Designing a nanobody against an anti-sigma factor antagonist

The starting design is a nanobody modelled against a mostly helical face of an anti-sigma factor antagonist from unclassified Spirochaetota.

Target sequence: MVMRMKVSSEKKEKYTLISVKGTLSIENISPFEALLNKTVEEKSHILIDLSELTFIDSSSLGIIVVYFTKSERNERNFALLNVNPDIMQMFRITGLDKRIKIFRDDREAEAALGLGS

Starting nanobody: QVQLVESGGGLVQAGGSLRLSCAASGRTFSIDVLGWFRQAQGKEREFVATIHLSDGKIYYTNSVKGRFTISRDDATNTVYLQMNSLKPEDTAIYYCAAIRLRDDYLTRIYLIKFYWGQGTQVTVSS

Folding the sequences together gives this model.
């Protein structure tokens, strides 16, 4: 069964906001990966809104790490927003919460990263 | 490669106890996290309990706190899950997991890799 997922992006003045809804798994990740790749190739700062993400598998975590690494190489911010407690547990148990910045919302991230208008 | 062998599953009445064990072997020197996940029929595989090997931090999913205890034997790379006060909703295949986090600061590559055992069935009857 193909898991339902929607991804979108919005270009802001100083960063690109990517929003993910539903579930992320190896079966449905291609549109998210394509958008990440495009945004990283544009050398944009990236904030990813996970407020409507309900599940993430281990393979999808690996993809996030790949694009986080590429953003760091470009000296660009890569951060996550609105991570609910169940999803946050996956970042904590893997230790990724110590590497990838996670903010409550876009305003907190903008203030902390200097990405506000 | 890392090999993970689970044991200790079985059938138990509600309120009972089981102890799972998992021996990690192979290229284990770079494993950062050992622990347990479970998958009930028709559901996604979920985190149960983990130990971070560098600092000993332990995490439990909320539904098992106070009932399950994770521990390890440092000398043998063996991790245990003591499961007390078992409930029918704990019925699942329990998987040992090892997680490798690699940070190659020279190339600035960060990698995460999950290793899984074959699983051991735990069935809790009411």
């Amino acid at each position: 069964m193909v898991m339902r997922m929607k991804v979108s992006s919005e270009k802001k003045e100083k960063y690109t906001l990517i929003s993910v809804k539903g579930t992320l798994s190896i079966e449905n990740i291609s549109p998210f990966e394509a958008l990440l790749n495009k945004t990283v190739e544009e050398k944009s700062h990236i904030l990813i809104d996970l407020s409507e993400l309900t599940f993430i598998d281990s393979s999808s975590l690996g993809i996030i790490v790949v694009y986080f690494t590429k953003s760091e190489r470009n000296e660009r911010n890569f951060a996550l927003l609105n991570v609910n407690p169940d999803i946050m547990q996956m970042f904590r148990i893997t230790g990724l919460d110590k590497r990838i910045k996670i903010f409550r919302d876009d305003r907190e991230a903008e203030a902390a990263l200097g990405l506000g208008s | 490669q890392v090999q993970l062998v689970e044991s200790g599953g079985g059938l138990v009445q509600a309120g009972g106890s089981l102890r799972l064990s998992c021996a990690a072997s192979g290229r284990t020197f770079s494993i950062d996290v050992l622990g347990w996940f479970r998958q009930a029929q028709g559901k996604e595989r979920e985190f149960v309990a983990t130990i971070h090997l560098s600092d000993g931090k332990i995490y439990y999913t909320n539904s098992v706190k106070g009932r399950f205890t994770i521990s390890r034997d440092d000398a043998t790379n063996t991790v245990y899950l003591q499961m007390n006060s078992l409930k029918p909703e704990d019925t699942a295949i329990y998987y040992c997991a090892a997680i490798r986090l690699r940070d190659d600061y020279l190339t600035r590559i960060y990698l995460i890799k999950f290793y899984w055992g074959q699983g051991t069935q735990v069935t809790v009857s009411s």

Residues are numbered sequentially along each chain, not by an antibody scheme. The binder's framework and CDR2 gather around target Arg92 and Ile93. CDR3 covers a hydrophobic patch that includes target Leu61, Val65 and Leu96, and reaches the charged target residues Arg73 and Arg99. All structures and binding verdicts here are predictions, untested by experiment.

1. Problem: What follows from changing CDR3 isoleucine 109 to threonine? Solution: The candidate is predicted to bind better and becomes the working design. Ile109 rests against target Arg73, whereas Thr109 meets target Thr69. Binder Tyr110 gains a hydrogen bond to the backbone of target Thr94, though some other contacts lapse. A smaller, polar side chain may suit these polar surroundings.

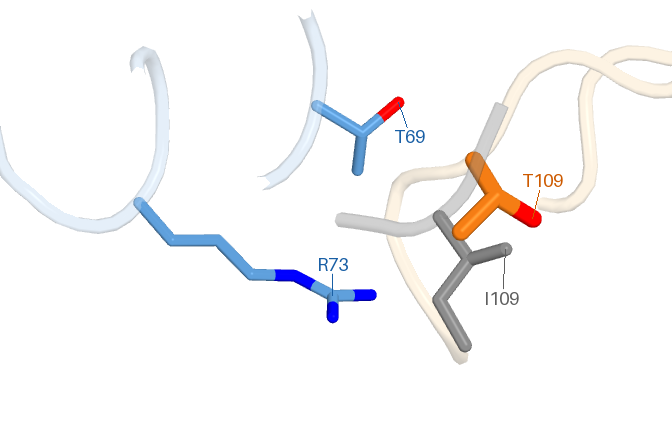
Isoleucine 109 to threonine beside target Thr69 and Arg73, with the old side chain gray, the new one orange and target residues blue. Here and below, any dashes link polar atoms that lie close in one sampled model; a bond that most other predictions lack is treated as absent in the text.

2. Problem: How does the design fare with CDR2 tyrosine 59 to tryptophan and CDR3 threonine 107 to tyrosine? Solution: The pair is predicted to be tolerated, without gain, and is not kept. Trp59 retains contact with target Arg92 but leaves Ile93. Binder residue 107 still hydrogen bonds to target Arg73 through its own backbone, which may make its side chain less important.

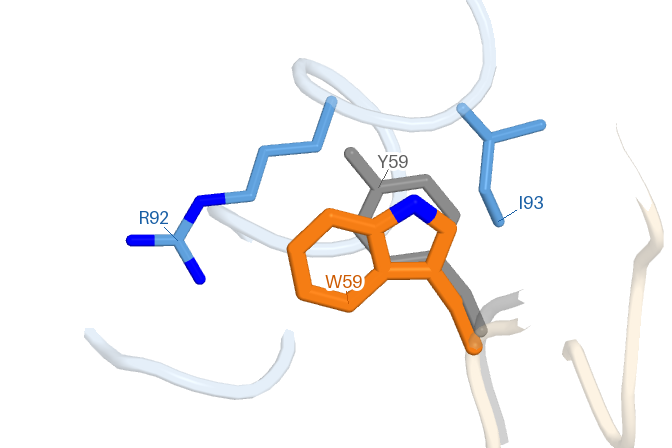
Tyrosine 59 to tryptophan, with target Arg92 and Ile93.

3. Problem: What do aspartate 103 to glutamate and isoleucine 112 to methionine, both in CDR3, do together? Solution: They are predicted to be very damaging, so the working design stands. Binder residue 103 loses its salt bridge to target Arg99, while residue 112 trades target Thr94 for Leu61. Binder Leu101 and Tyr110 also let go of target Thr94. This candidate alone cannot apportion the blame.

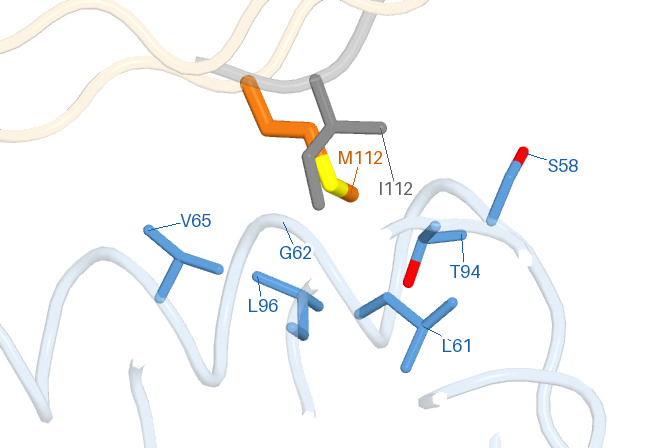
Isoleucine 112 to methionine among target Leu61, Val65, Thr94 and Leu96.

4. Problem: What is the effect of shortening CDR3 isoleucine 99 to valine? Solution: This candidate is predicted to bind worse and is dropped. Ile99 only grazes target Ile93, and valine has no lasting contact. Binder Tyr59 also loses target Ile93, suggesting that the extra carbon supports neighboring packing.

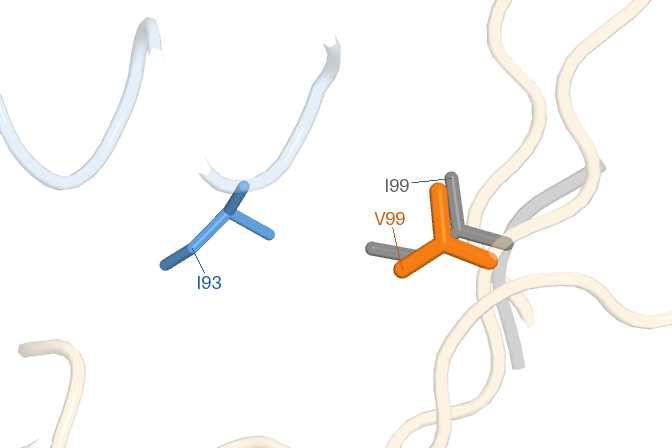
Isoleucine 99 to valine near target Ile93.

5. Problem: How does aspartate 103 to glutamate behave alone? Solution: It is predicted to be damaging, and Asp103 stays. The salt bridge to target Arg99 survives, but the backbone of binder Tyr60 loses its hydrogen bond to target Gln89. The longer acid may shift how the nanobody sits. The loss is milder than in candidate 3, suggesting that methionine adds harm there.

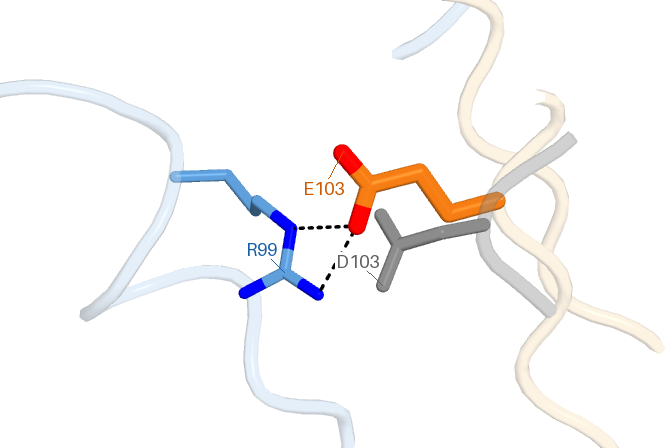
Aspartate 103 to glutamate beside target Arg99.

6. Problem: What about aspartate 103 to methionine with isoleucine 112 to threonine? Solution: Predicted binding is far worse, and both are discarded. The candidate cannot be placed reliably on the target, so its contacts are unknown. Removing the charge that pairs with target Arg99 could be responsible, as could putting a polar group by target Leu96.

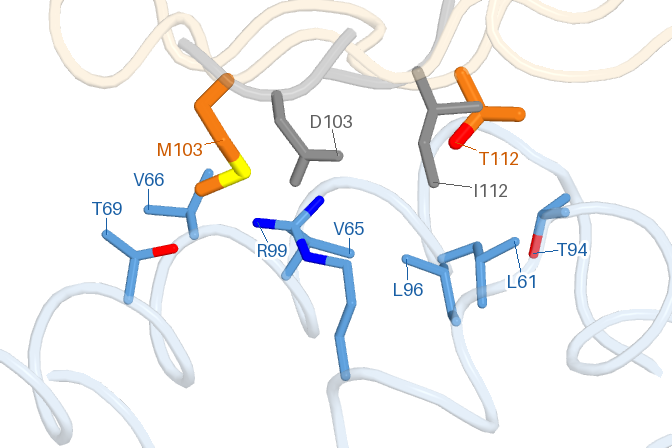
Isoleucine 112 to threonine and aspartate 103 to methionine, with target Val65, Thr94, Leu96 and Arg99.

7. Problem: Within CDR3, what comes of threonine 109 to valine plus tyrosine 110 to leucine? Solution: The combination is predicted to be advantageous, and both enter the working design. Val109 has only light contact with target Thr69 and Arg73. Leu110 gives up tyrosine's hydrogen bond to target Thr94 but keeps target Val65, Leu96 and Arg99, adds Phe68 and Ile100, and bonds through its backbone to Thr69. Broader hydrophobic packing is a plausible cause, although neither substitution is tested alone.

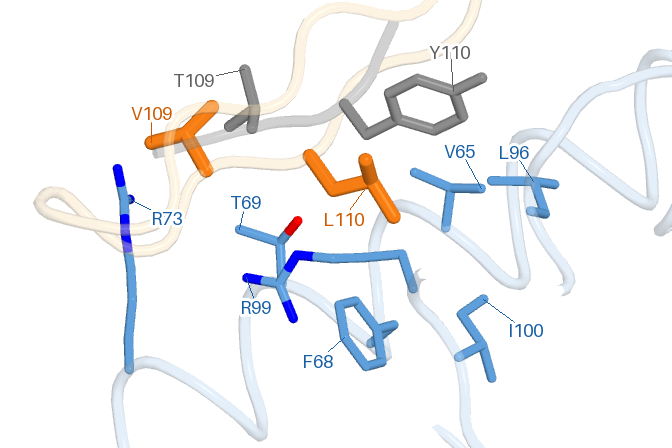
Tyrosine 110 to leucine and threonine 109 to valine, with target Val65, Phe68, Thr69, Arg73 and Ile100.

8. Problem: How does CDR2 respond to histidine 52 to arginine? Solution: Predicted binding is about level, so His52 remains. Histidine hydrogen bonds to the backbone of target Arg92 and Ile93, whereas arginine sits near the likewise positive target Lys98. The contacts do not explain why this costs so little.

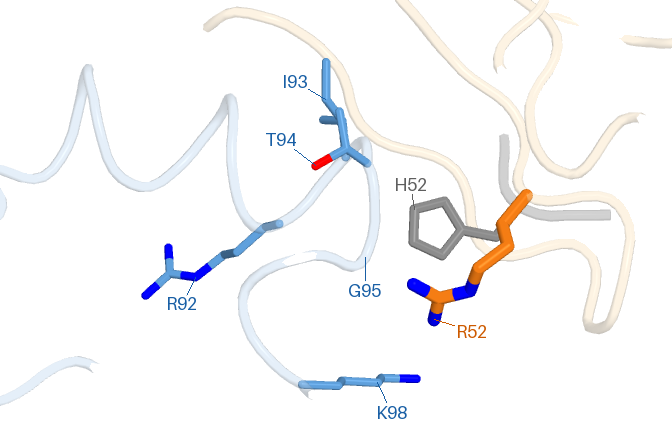
Histidine 52 to arginine near target Arg92, Ile93 and Lys98.

9. Problem: What happens on changing CDR3 phenylalanine 114 to histidine? Solution: The candidate is predicted to bind far worse and is set aside. Phe114 lies against target Ser58 and Leu61, while the histidine version has no dependable modelled position. This site probably favors a large nonpolar ring over a smaller polar one.

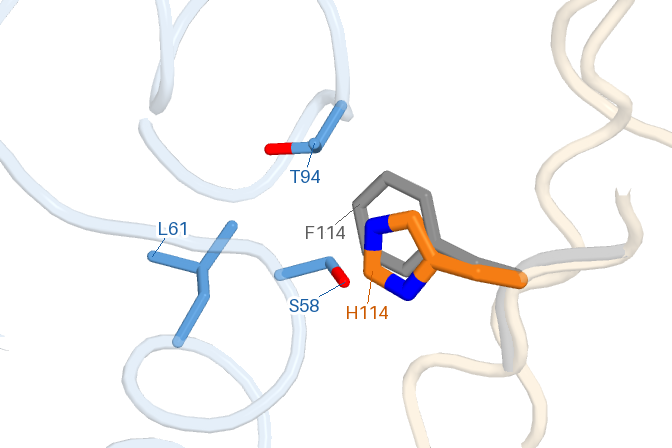
Phenylalanine 114 to histidine, overlaid on the earlier design's pose, with target Ser58, Leu61 and Thr94.

10. Problem: What does trimming CDR2 aspartate 55 to alanine do? Solution: It is predicted to be very damaging, and Asp55 is retained. Aspartate merely brushes target Lys98, and alanine makes no steady contact. In CDR3, Leu101 loses target Leu96 and Arg108 loses its hydrogen bond to target Glu72. Attraction to the lysine may help orient the binder, though so slight a contact hardly explains so large a loss.

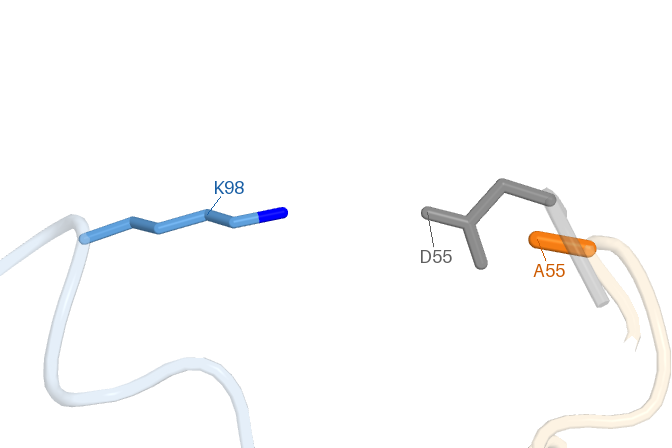
Aspartate 55 to alanine near target Lys98.

11. Problem: Does CDR3 arginine 108 to lysine make a difference? Solution: The substitution is predicted to be neutral and is not adopted. Arginine touches target Arg73, hydrogen bonds to the backbone of target Glu72 and forms a salt bridge with target Glu75. Lysine only skims these residues, so those interactions appear dispensable.

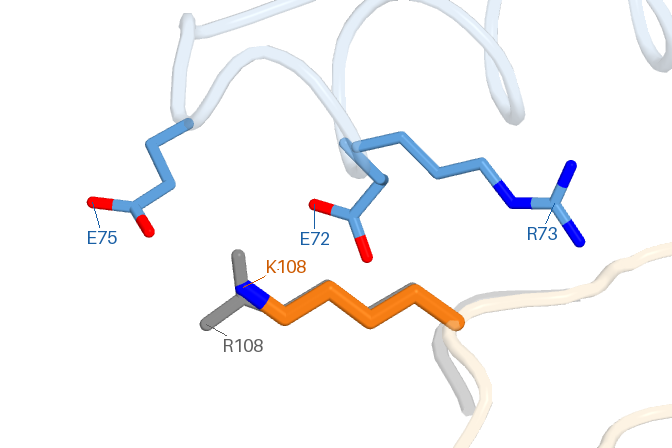
Arginine 108 to lysine, with target Glu72, Arg73 and Glu75.

12. Problem: How does the candidate with valine 109 to aspartate compare? Solution: It is predicted to bind better and becomes the working design. In place of valine's glancing contacts, Asp109 settles against target Thr69 and forms a salt bridge with target Arg73. Pairing opposite charges likely supplies the gain, even though binder Arg108 loses its hydrogen bond to target Glu72.

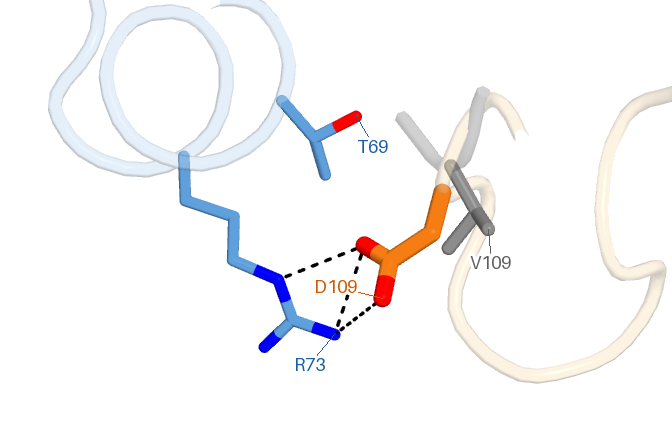
Valine 109 to aspartate beside target Thr69 and Arg73.

13. Problem: What results from CDR3 leucine 111 to glutamine? Solution: The change is predicted to be tolerated but brings no advantage, so Leu111 stays. Either side chain only just reaches target Val65, which may be why polarity matters little here.

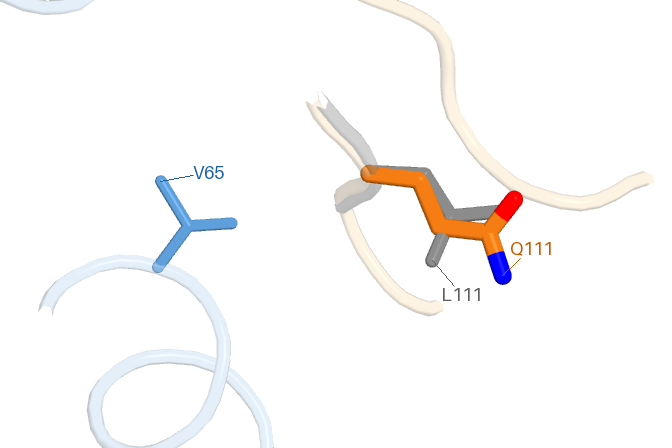
Leucine 111 to glutamine near target Val65.

14. Problem: What follows from aspartate 109 to leucine? Solution: The candidate is predicted to bind worse, leaving Asp109 in place. Leucine still meets target Thr69 but cannot form the salt bridge with target Arg73, and binder Lys57 comes close to the like charge of target Lys98. This supports the inference that an acid suits binder position 109.

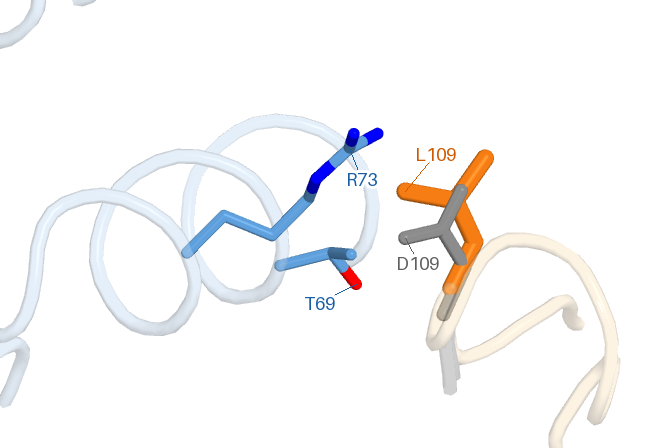
Aspartate 109 to leucine beside target Thr69 and Arg73.

15. Problem: How do threonine 107 to leucine and leucine 110 to phenylalanine act together in CDR3? Solution: They are predicted to be very damaging, and neither is kept. Leu107 turns a faint contact with target Arg73 into a backbone hydrogen bond, while Phe110 keeps leucine's contacts and adds target Leu96. These contacts do not account for the loss. The ring may fit awkwardly, but its effect is not isolated.

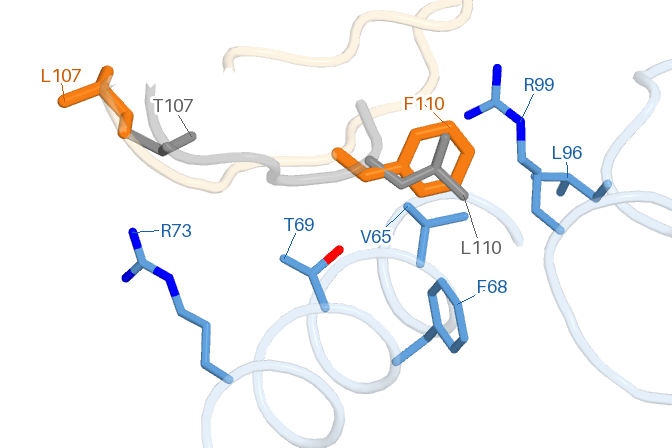
Leucine 110 to phenylalanine and threonine 107 to leucine, with target Val65, Phe68, Arg73 and Leu96.

16. Problem: What is the outcome of isoleucine 99 to threonine with phenylalanine 114 to valine? Solution: This candidate is predicted to bind far worse, and the working design is unchanged. No trustworthy arrangement of the complex emerges. Both substitutions remove nonpolar bulk, near target Ile93 and Ser58 respectively, and candidates 4 and 9 suggest that either could contribute.

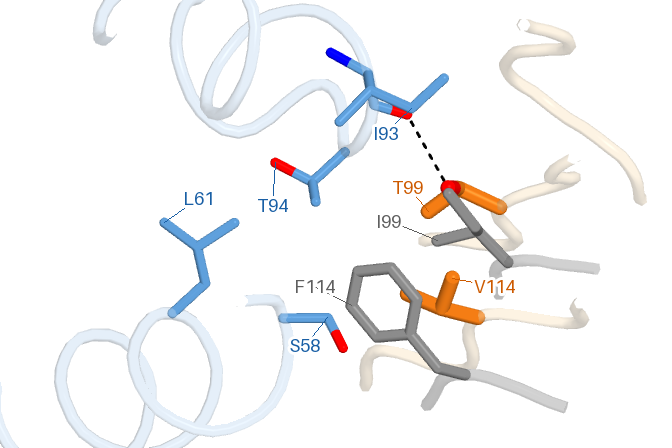
Isoleucine 99 to threonine and phenylalanine 114 to valine, with target Ser58, Leu61, Ile93 and Thr94.

17. Problem: How does CDR2 tyrosine 59 to aspartate fare? Solution: It is predicted to bind about equally well, and Tyr59 stays. Aspartate keeps contact with target Ile93 but not Arg92, and binder Phe47 picks up target Gln89. Together with candidate 2, this suggests a permissive position.

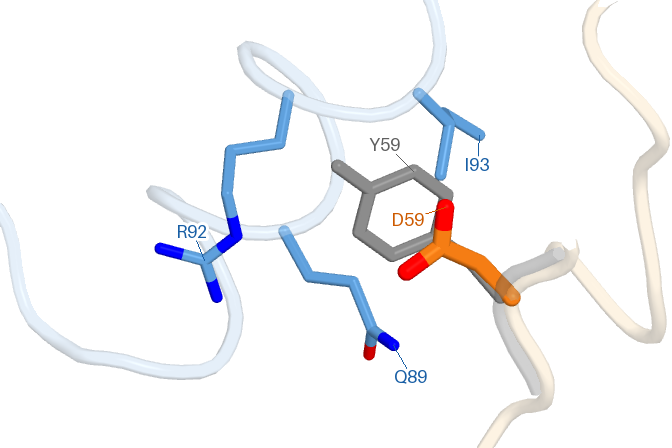
Tyrosine 59 to aspartate, with target Gln89, Arg92 and Ile93.

The best design is candidate 12, which is predicted to bind far better than the start and has a confidently modelled interface. Its net substitutions are isoleucine 109 to aspartate and tyrosine 110 to leucine.

Final nanobody: QVQLVESGGGLVQAGGSLRLSCAASGRTFSIDVLGWFRQAQGKEREFVATIHLSDGKIYYTNSVKGRFTISRDDATNTVYLQMNSLKPEDTAIYYCAAIRLRDDYLTRDLLIKFYWGQGTQVTVSS

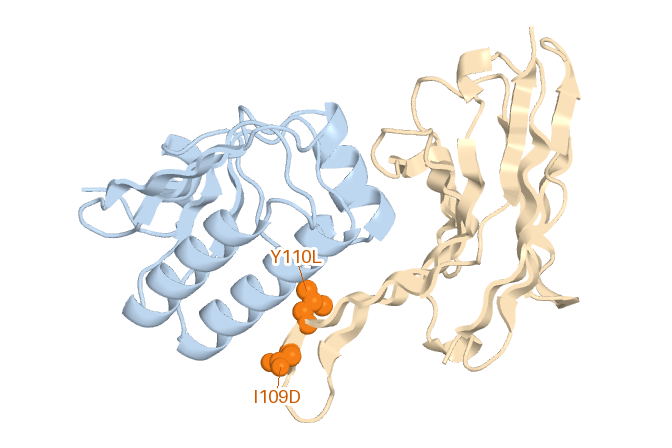
The whole final complex, with the target pale blue, the binder pale orange and the side chains that differ from the start as orange spheres.

The predictions favor a CDR3 that combines hydrophobic packing with well-placed acids. Binder Leu110 and Ile112 cover target Val65, Phe68 and Leu96, and binder Phe114 sets an aromatic ring against target Ser58. Binder Asp103 and Asp109 pair with target Arg99 and Arg73. The binder's Asp55 and Ile99 are worth keeping despite their faint contacts, whereas its positions 52, 59, 108 and 111 tolerate the replacements tried.

In the binder, the predictions argue against lengthening Asp103, removing the acid at 55 or 109, shortening Ile99, and making position 114 smaller and more polar. Replacing Ile112 or putting phenylalanine at 110 also looks risky, though that evidence comes only from paired substitutions.